# Antibody Fv designs against a Barnesiella DUF4286 domain-containing protein

Target sequence: MIIFNTTYHADNARKDEFIDWLKESYIPTVVEHGLLREPQLTRIFADNEDEGTSLSLQFKSPDTESLERWHEECGEALLAEMQKRFGDQVLGFSTLLEVIDL

Starting Fv, numbered sequentially along each chain: VH: QVQLQQSDAELVKPGASVKISCKASGYISNEQSIHWAKQKPEQGLEWIGYITALFEKSKYNEKFKGKATLTADKSSSTAYMQLNSLTSEDSAVYFCKRGLFDHWGQGTTLTVSS VL: DIQMTQSPASLSVSVGETVTITCRASENIKNKLAWYQQKQGKSPQLLVYAASNLADGVPSRFSGSGSGTQYSLKINSLQSEDFGSYYCQHYLSRVWTFGGGTRLEIK

The predicted pose of the binder on its target:
Amino acid sequence: MIIFNTTYHADNARKDEFIDWLKESYIPTVVEHGLLREPQLTRIFADNEDEGTSLSLQFKSPDTESLERWHEECGEALLAEMQKRFGDQVLGFSTLLEVIDL
Amino acid sequence: QVQLQQSDAELVKPGASVKISCKASGYISNEQSIHWAKQKPEQGLEWIGYITALFEKSKYNEKFKGKATLTADKSSSTAYMQLNSLTSEDSAVYFCKRGLFDHWGQGTTLTVSS
Amino acid sequence: DIQMTQSPASLSVSVGETVTITCRASENIKNKLAWYQQKQGKSPQLLVYAASNLADGVPSRFSGSGSGTQYSLKINSLQSEDFGSYYCQHYLSRVWTFGGGTRLEIK
């Protein structure tokens, strides 16, 4: 089980619009595609929120191969739309997490 | 819009190798694929391959397997292309490209001459 | 790999004329087609994406059309700045193929 995590930093002027777009477009598109599941969107507490808002968006993937397939079929197009809509007012960095059973 | 900055022009001898860099300016996601293309003087664009840093995955046009090696730095939004065993047929401008709406890199001119 | 056949290879025309450049894919590319303009010594510039959508800042005299395996770029009322090379490209997957290009020259 792999978690696909992206940490976003959004300008405060655009953060509500970005969150709405994630909830109304990005996340539904990912879920409808079907390879990634269980979306979780969280706000990251930061020392200086006056400079922007940090968010984490996570999805679960059964394995790395499914995530790569999703990214080719769906994810790159969504990222292009995000960059077209928000430009450099939203920045992201992605990490892959392996779930370790407790 | 994010700009792609490529390394400077190279003049090299036959049989050498060269490594061309492509760095995205500004803050960008490491999940995007970086594509490379070749253009000989007065000729069309030829796709070489891509690399996706997040997955450490690359794929090549069959014509360029063994000629080109694509690498990327996960932490620095920088992709590299190494060209091996250079001949005059490798003299061209090489471009990097990211997402559909990003500008192409400015191109890196490679001249292979004795 | 998907082959892209672009025609004509070159075209000599006058300012004010209308031109059409065509691109045929060896299989259905589901409108995942881009058109680029390239001036000599410069990088390619996106004109059209998704077969028919103009990129930002592209004049309305440019239009893209087509579906399936057959696609066209049309330039109405050609301007002097429109001369240069044009390329189609599919992006159905991360394996890209470019058309052979069309050189558009002043008559």

All structures and binding outcomes here are computer predictions, not measurements.

## Design 1

What happens when VH glutamate 31 is changed to tyrosine and VH leucine 54 to valine?

Prediction: Computed binding goes down sharply. In the parent sequence, Glu31 hydrogen-bonds to target His71 and Ser94, while Leu54 lies against target Ser94, Thr95 and Leu96. The variant cannot be placed reliably. A bulky ring may not fit the polar site at 31, but the two effects cannot be separated.

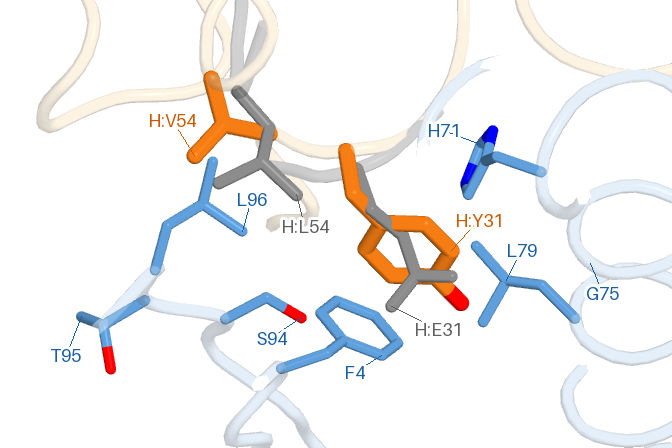
VH glutamate 31 to tyrosine and leucine 54 to valine, laid onto the parent pose near target His71 and Ser94, with old side chains gray, new ones orange and target residues blue. Each close-up shows one of several predicted models, with close polar atoms joined by dashes; a bond that most other predictions lack is treated as absent in the text.

## Design 2

How does the Fv fare with VL tyrosine 49 changed to arginine and VL aspartate 56 to serine?

Prediction: It ranks worse. Asp56 forms a salt bridge with target Lys84, which framework residue Tyr49 only grazes. Neither replacement keeps a stable contact. Removing a negative charge and adding a positive one near a lysine probably explains the decline.

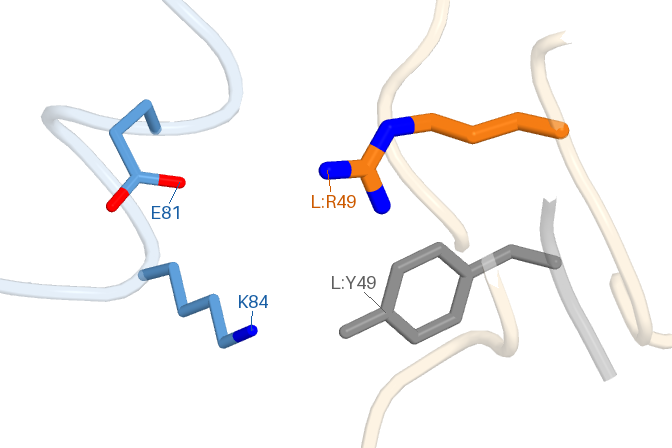
VL tyrosine 49 to arginine, with target Glu81 and Lys84.

## Design 3

What follows from changing VH serine 33 to glycine and VL serine 93 to glutamate?

Prediction: Predicted affinity is much lower, and no dependable pose emerges. Ser33 hydrogen-bonds to target Glu76 through both backbone and hydroxyl, and glycine lacks the hydroxyl. Ser93 sits near target Glu72, which could repel an incoming glutamate. Either substitution may be responsible.

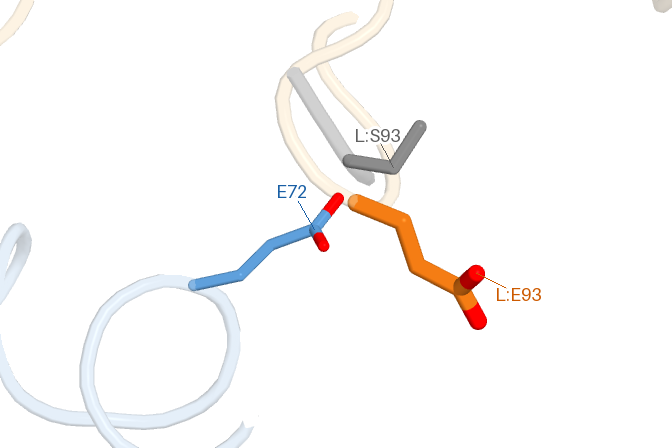
VL serine 93 to glutamate, laid onto the parent pose beside target Glu72.

## Design 4

What is the effect of VH isoleucine 28 to glutamate with VH leucine 54 to isoleucine?

Prediction: The design comes out behind. Ile28 only brushes target Gly92, whereas Leu54 rests on the target strand from Ser94 to Leu96. The variant's placement is uncertain, so contacts cannot show whether the new charge or the altered branching matters.

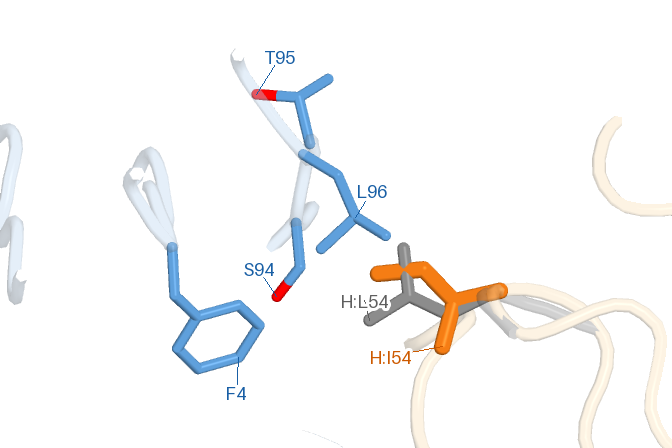
VH leucine 54 to isoleucine, with target Phe4, Ser94, Thr95 and Leu96.

## Design 5

How does VH serine 33 to alanine perform alongside VL tyrosine 49 to histidine?

Prediction: The pair is predicted to bind worse. Ala33 loses the serine's hydrogen bonds to target Glu76, and His49 gives up a marginal contact with target Lys84. The missing hydroxyl at 33 seems the likelier cause, since it suits a carboxylate partner.

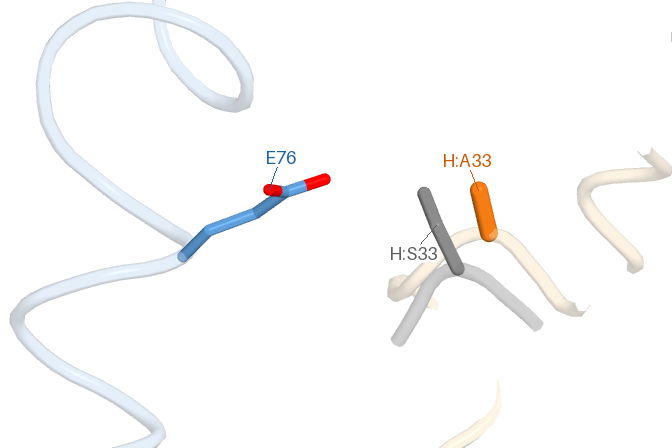
VH serine 33 to alanine, beside target Glu76.

## Design 6

What comes of VH tyrosine 27 to asparagine together with VH glutamate 31 to aspartate?

Prediction: Computed binding is essentially unchanged. Asn27 still rests against target Leu91. Asp31 loses the side-chain contacts with target His71 but keeps the backbone hydrogen bond to it, the bond to Ser94 and the packing on Leu79. A shorter acid apparently does enough of the same work. The parent sequence is retained.

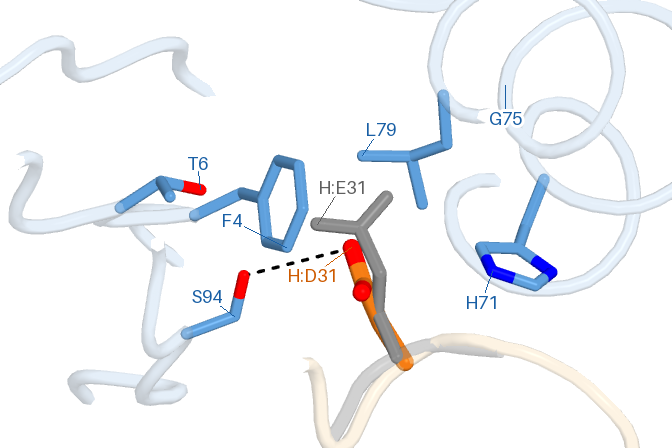
VH glutamate 31 to aspartate, among target His71, Leu79 and Ser94.

## Design 7

Where does the Fv rank with VH isoleucine 28 changed to methionine and VH phenylalanine 55 to valine?

Prediction: It ranks worse. Phe55 covers target Leu67, Glu68, His71 and Leu96, while valine scarcely reaches Glu68 and Leu96. Met28 makes no lasting contact. VH Tyr27 gains a hold on target Gly92, but VH Glu31 and VL Arg94 lose hydrogen bonds to target His71. Valine is probably too small for this partly hydrophobic patch.

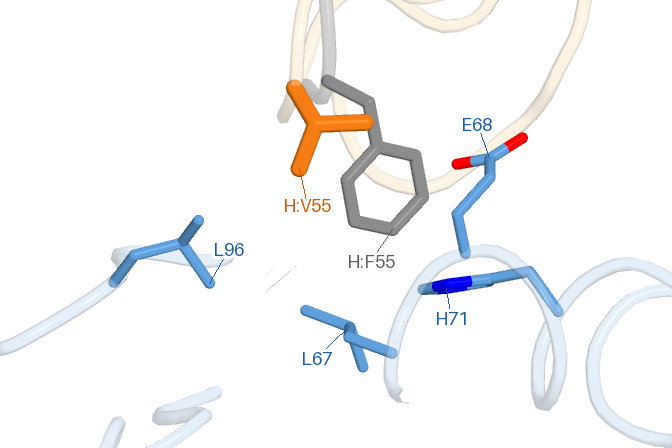
VH phenylalanine 55 to valine, with target Leu67, Glu68, His71 and Leu96.

## Design 8

What results from VH serine 33 to proline and VL serine 93 to tyrosine?

Prediction: Predicted affinity is lower. Proline has neither a hydroxyl nor a backbone NH to offer target Glu76, and both hydrogen bonds disappear. Tyr93, like the serine, only skims target Glu72. VH Glu31 and VL Arg94 also lose their bonds to target His71, suggesting a wider disturbance.

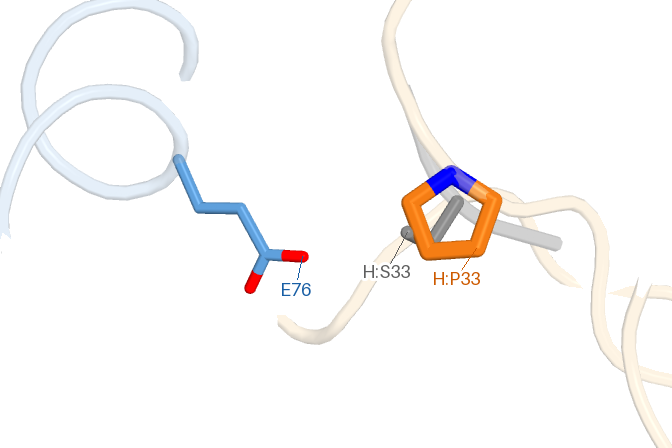
VH serine 33 to proline, beside target Glu76.

## Design 9

What happens with VH serine 29 to arginine and VL arginine 94 to leucine?

Prediction: Computed binding goes up by a large margin, and this becomes the parent sequence. Arg29 keeps the contact with target Leu79 and extends to Gly92. Leu94 gives up a salt bridge to target Glu76 and a hydrogen bond to His71, yet still packs against Glu72 and Glu76 and bonds to Glu72 backbone to backbone.

The pose shifts: VH Tyr27 bonds to the target Gly92 backbone, VH Thr52 meets target His71 and VH Lys57 settles against target Glu68, while the VH Glu31 side chain leaves His71. Better overall fit may outweigh the lost salt bridge, though neither substitution can be credited alone.

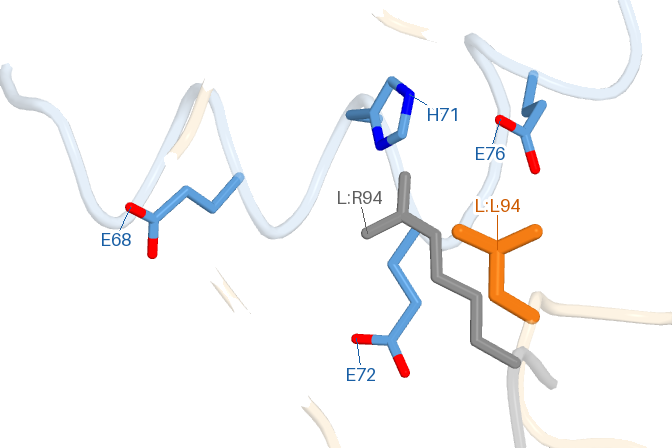
VL arginine 94 to leucine, with target Glu68, His71, Glu72 and Glu76.

## Design 10

How does the new parent sequence respond to VH phenylalanine 55 to leucine and VL leucine 94 to aspartate?

Prediction: It is predicted to bind far worse. Leu55 no longer reaches target Leu96. Asp94 loses contact with target Glu76 and puts a negative charge close to Glu72. VH Arg29, Ser33 and Thr52 each lose an interaction too. Charge repulsion and reduced packing plausibly both contribute.

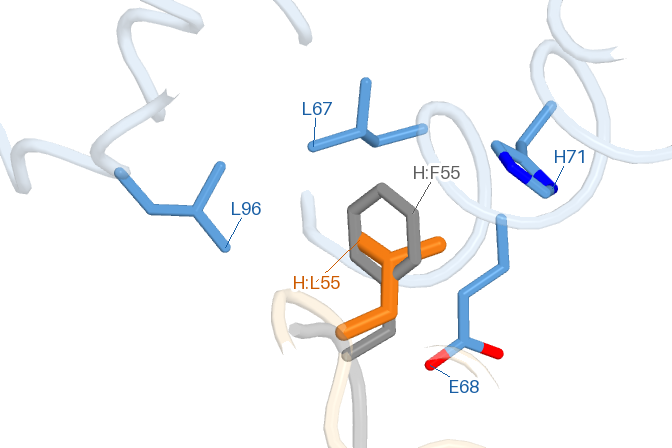
VH phenylalanine 55 to leucine, with target Leu67, Glu68, His71 and Leu96.

## Design 11

What do VH asparagine 30 to proline and VH glutamine 32 to valine do?

Prediction: The design comes out behind. Asn30 lies against target Phe93 and Ser94 and hydrogen-bonds to the Ser94 backbone, whereas proline holds no persistent contact. Val32 still touches target Leu79 but cannot reproduce glutamine's bond to Gln83. Losing these polar amides probably accounts for the drop.

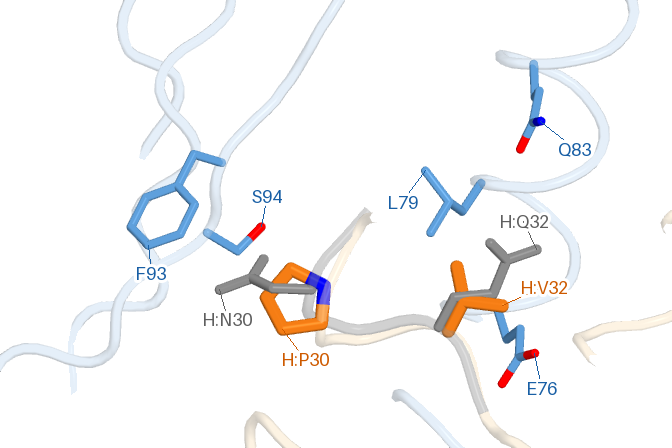
VH asparagine 30 to proline and glutamine 32 to valine, with target Leu79, Gln83, Phe93 and Ser94.

## Design 12

What is the outcome of VH threonine 52 to valine with VH leucine 54 to valine?

Prediction: Predicted affinity is higher, and this becomes the parent sequence. The valines keep their predecessors' partners, target His71 and Ser94 respectively. VH Phe55 now also reaches target Phe4, while VH Phe101 loses target Lys84. Compact nonpolar neighbours may help seat the Phe55 ring, although the contacts change little. Since Val54 also appears in design 1, Tyr31 or the earlier background likely explains that decline.

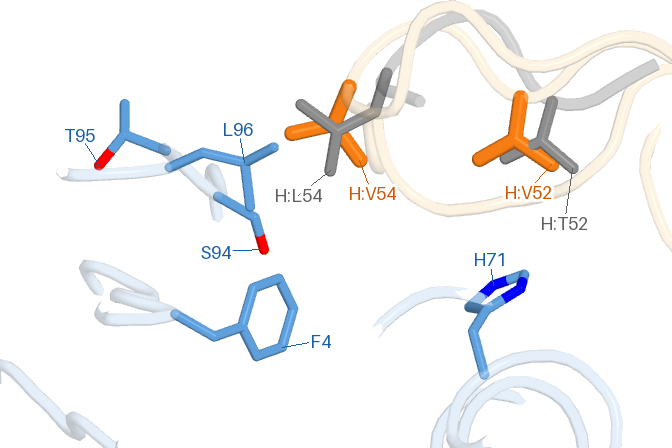
VH threonine 52 to valine and leucine 54 to valine, with target Phe4, His71 and Ser94.

## Design 13

What if VH arginine 29 returns to serine and VH valine 52 to threonine?

Prediction: Computed binding goes down. Ser29 makes only glancing contact with target Leu79 and Gly92, as does Thr52 with target His71. VH Glu31 gains packing against target Phe4 and His71, apparently without compensating. At least one of Arg29 and Val52 therefore seems to help.

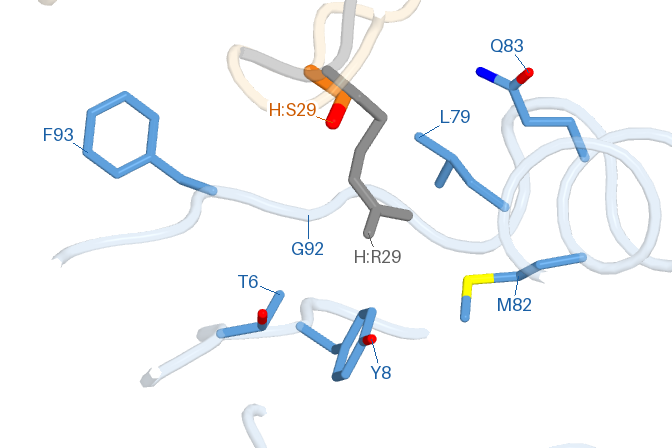
VH arginine 29 to serine, with target Leu79, Gln83 and Gly92.

## Design 14

How does VH arginine 29 to isoleucine fare with VH phenylalanine 55 to histidine?

Prediction: The design ranks far worse and has no trustworthy pose. Isoleucine may lack arginine's reach across target Leu79 and Gly92. Histidine is smaller and more polar than phenylalanine, which could suit target Phe4, Leu67 and Leu96 poorly.

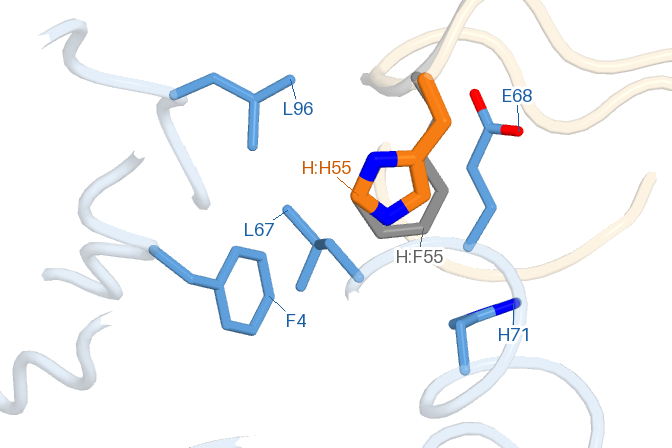
VH phenylalanine 55 to histidine, laid onto the parent pose near target Phe4, Leu67, His71 and Leu96.

## Design 15

What follows from VH asparagine 30 to glycine and VH phenylalanine 55 to tyrosine?

Prediction: Predicted affinity is much lower, and the variant's position on the target is unresolved. Glycine removes the side chain that engages target Phe93 and Ser94, and may loosen the loop. Tyrosine keeps the ring but adds a hydroxyl that may fit poorly near target Phe4 and Leu96. Their separate effects are unknown.

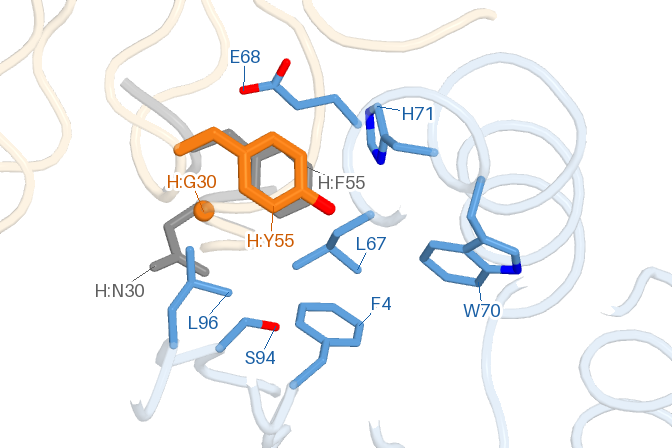
VH asparagine 30 to glycine and phenylalanine 55 to tyrosine, with target Phe4, His71, Ser94 and Leu96.

## What the predictions favor

Design 12 is the best overall, carrying VH Arg29, Val52 and Val54 and VL Leu94. Its predicted affinity is far higher than the starting Fv's, and its interface is modelled with moderate confidence.

Final sequence: VH: QVQLQQSDAELVKPGASVKISCKASGYIRNEQSIHWAKQKPEQGLEWIGYIVAVFEKSKYNEKFKGKATLTADKSSSTAYMQLNSLTSEDSAVYFCKRGLFDHWGQGTTLTVSS VL: DIQMTQSPASLSVSVGETVTITCRASENIKNKLAWYQQKQGKSPQLLVYAASNLADGVPSRFSGSGSGTQYSLKINSLQSEDFGSYYCQHYLSLVWTFGGGTRLEIK

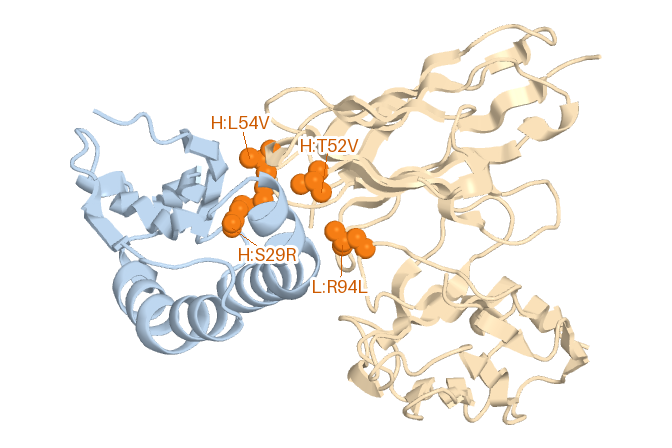
The final complex, with the target pale blue, the Fv pale orange and side chains that differ from the start as orange spheres.

Because substitutions come in pairs, preferences at single positions are inferences.

In the first VH hypervariable loop, the predictions favor a long side chain at 29, lying across target Leu79 and Gly92, followed by hydrogen-bonding residues. Asn30 pairs with the target Ser94 backbone, Gln32 with target Gln83, and Ser33 with target Glu76. Either acid appears acceptable at 31, near target His71 and Leu79.

In the second VH loop, they favor phenylalanine at 55 against target Phe4, Leu67, Glu68, His71 and Leu96, with compact valines at 52 and 54. Lys57 complements target Glu68 and Glu72. On VL, they favor leucine at 94 against target Glu72 and Glu76, and keeping Tyr49 and Asp56 on the side facing target Lys84.

The predictions argue against acids at VL 93 or 94, a positive charge at VL 49, tyrosine at VH 31, smaller or more polar replacements for VH Phe55, and removing the hydrogen-bonding side chains at VH 30, 32 and 33.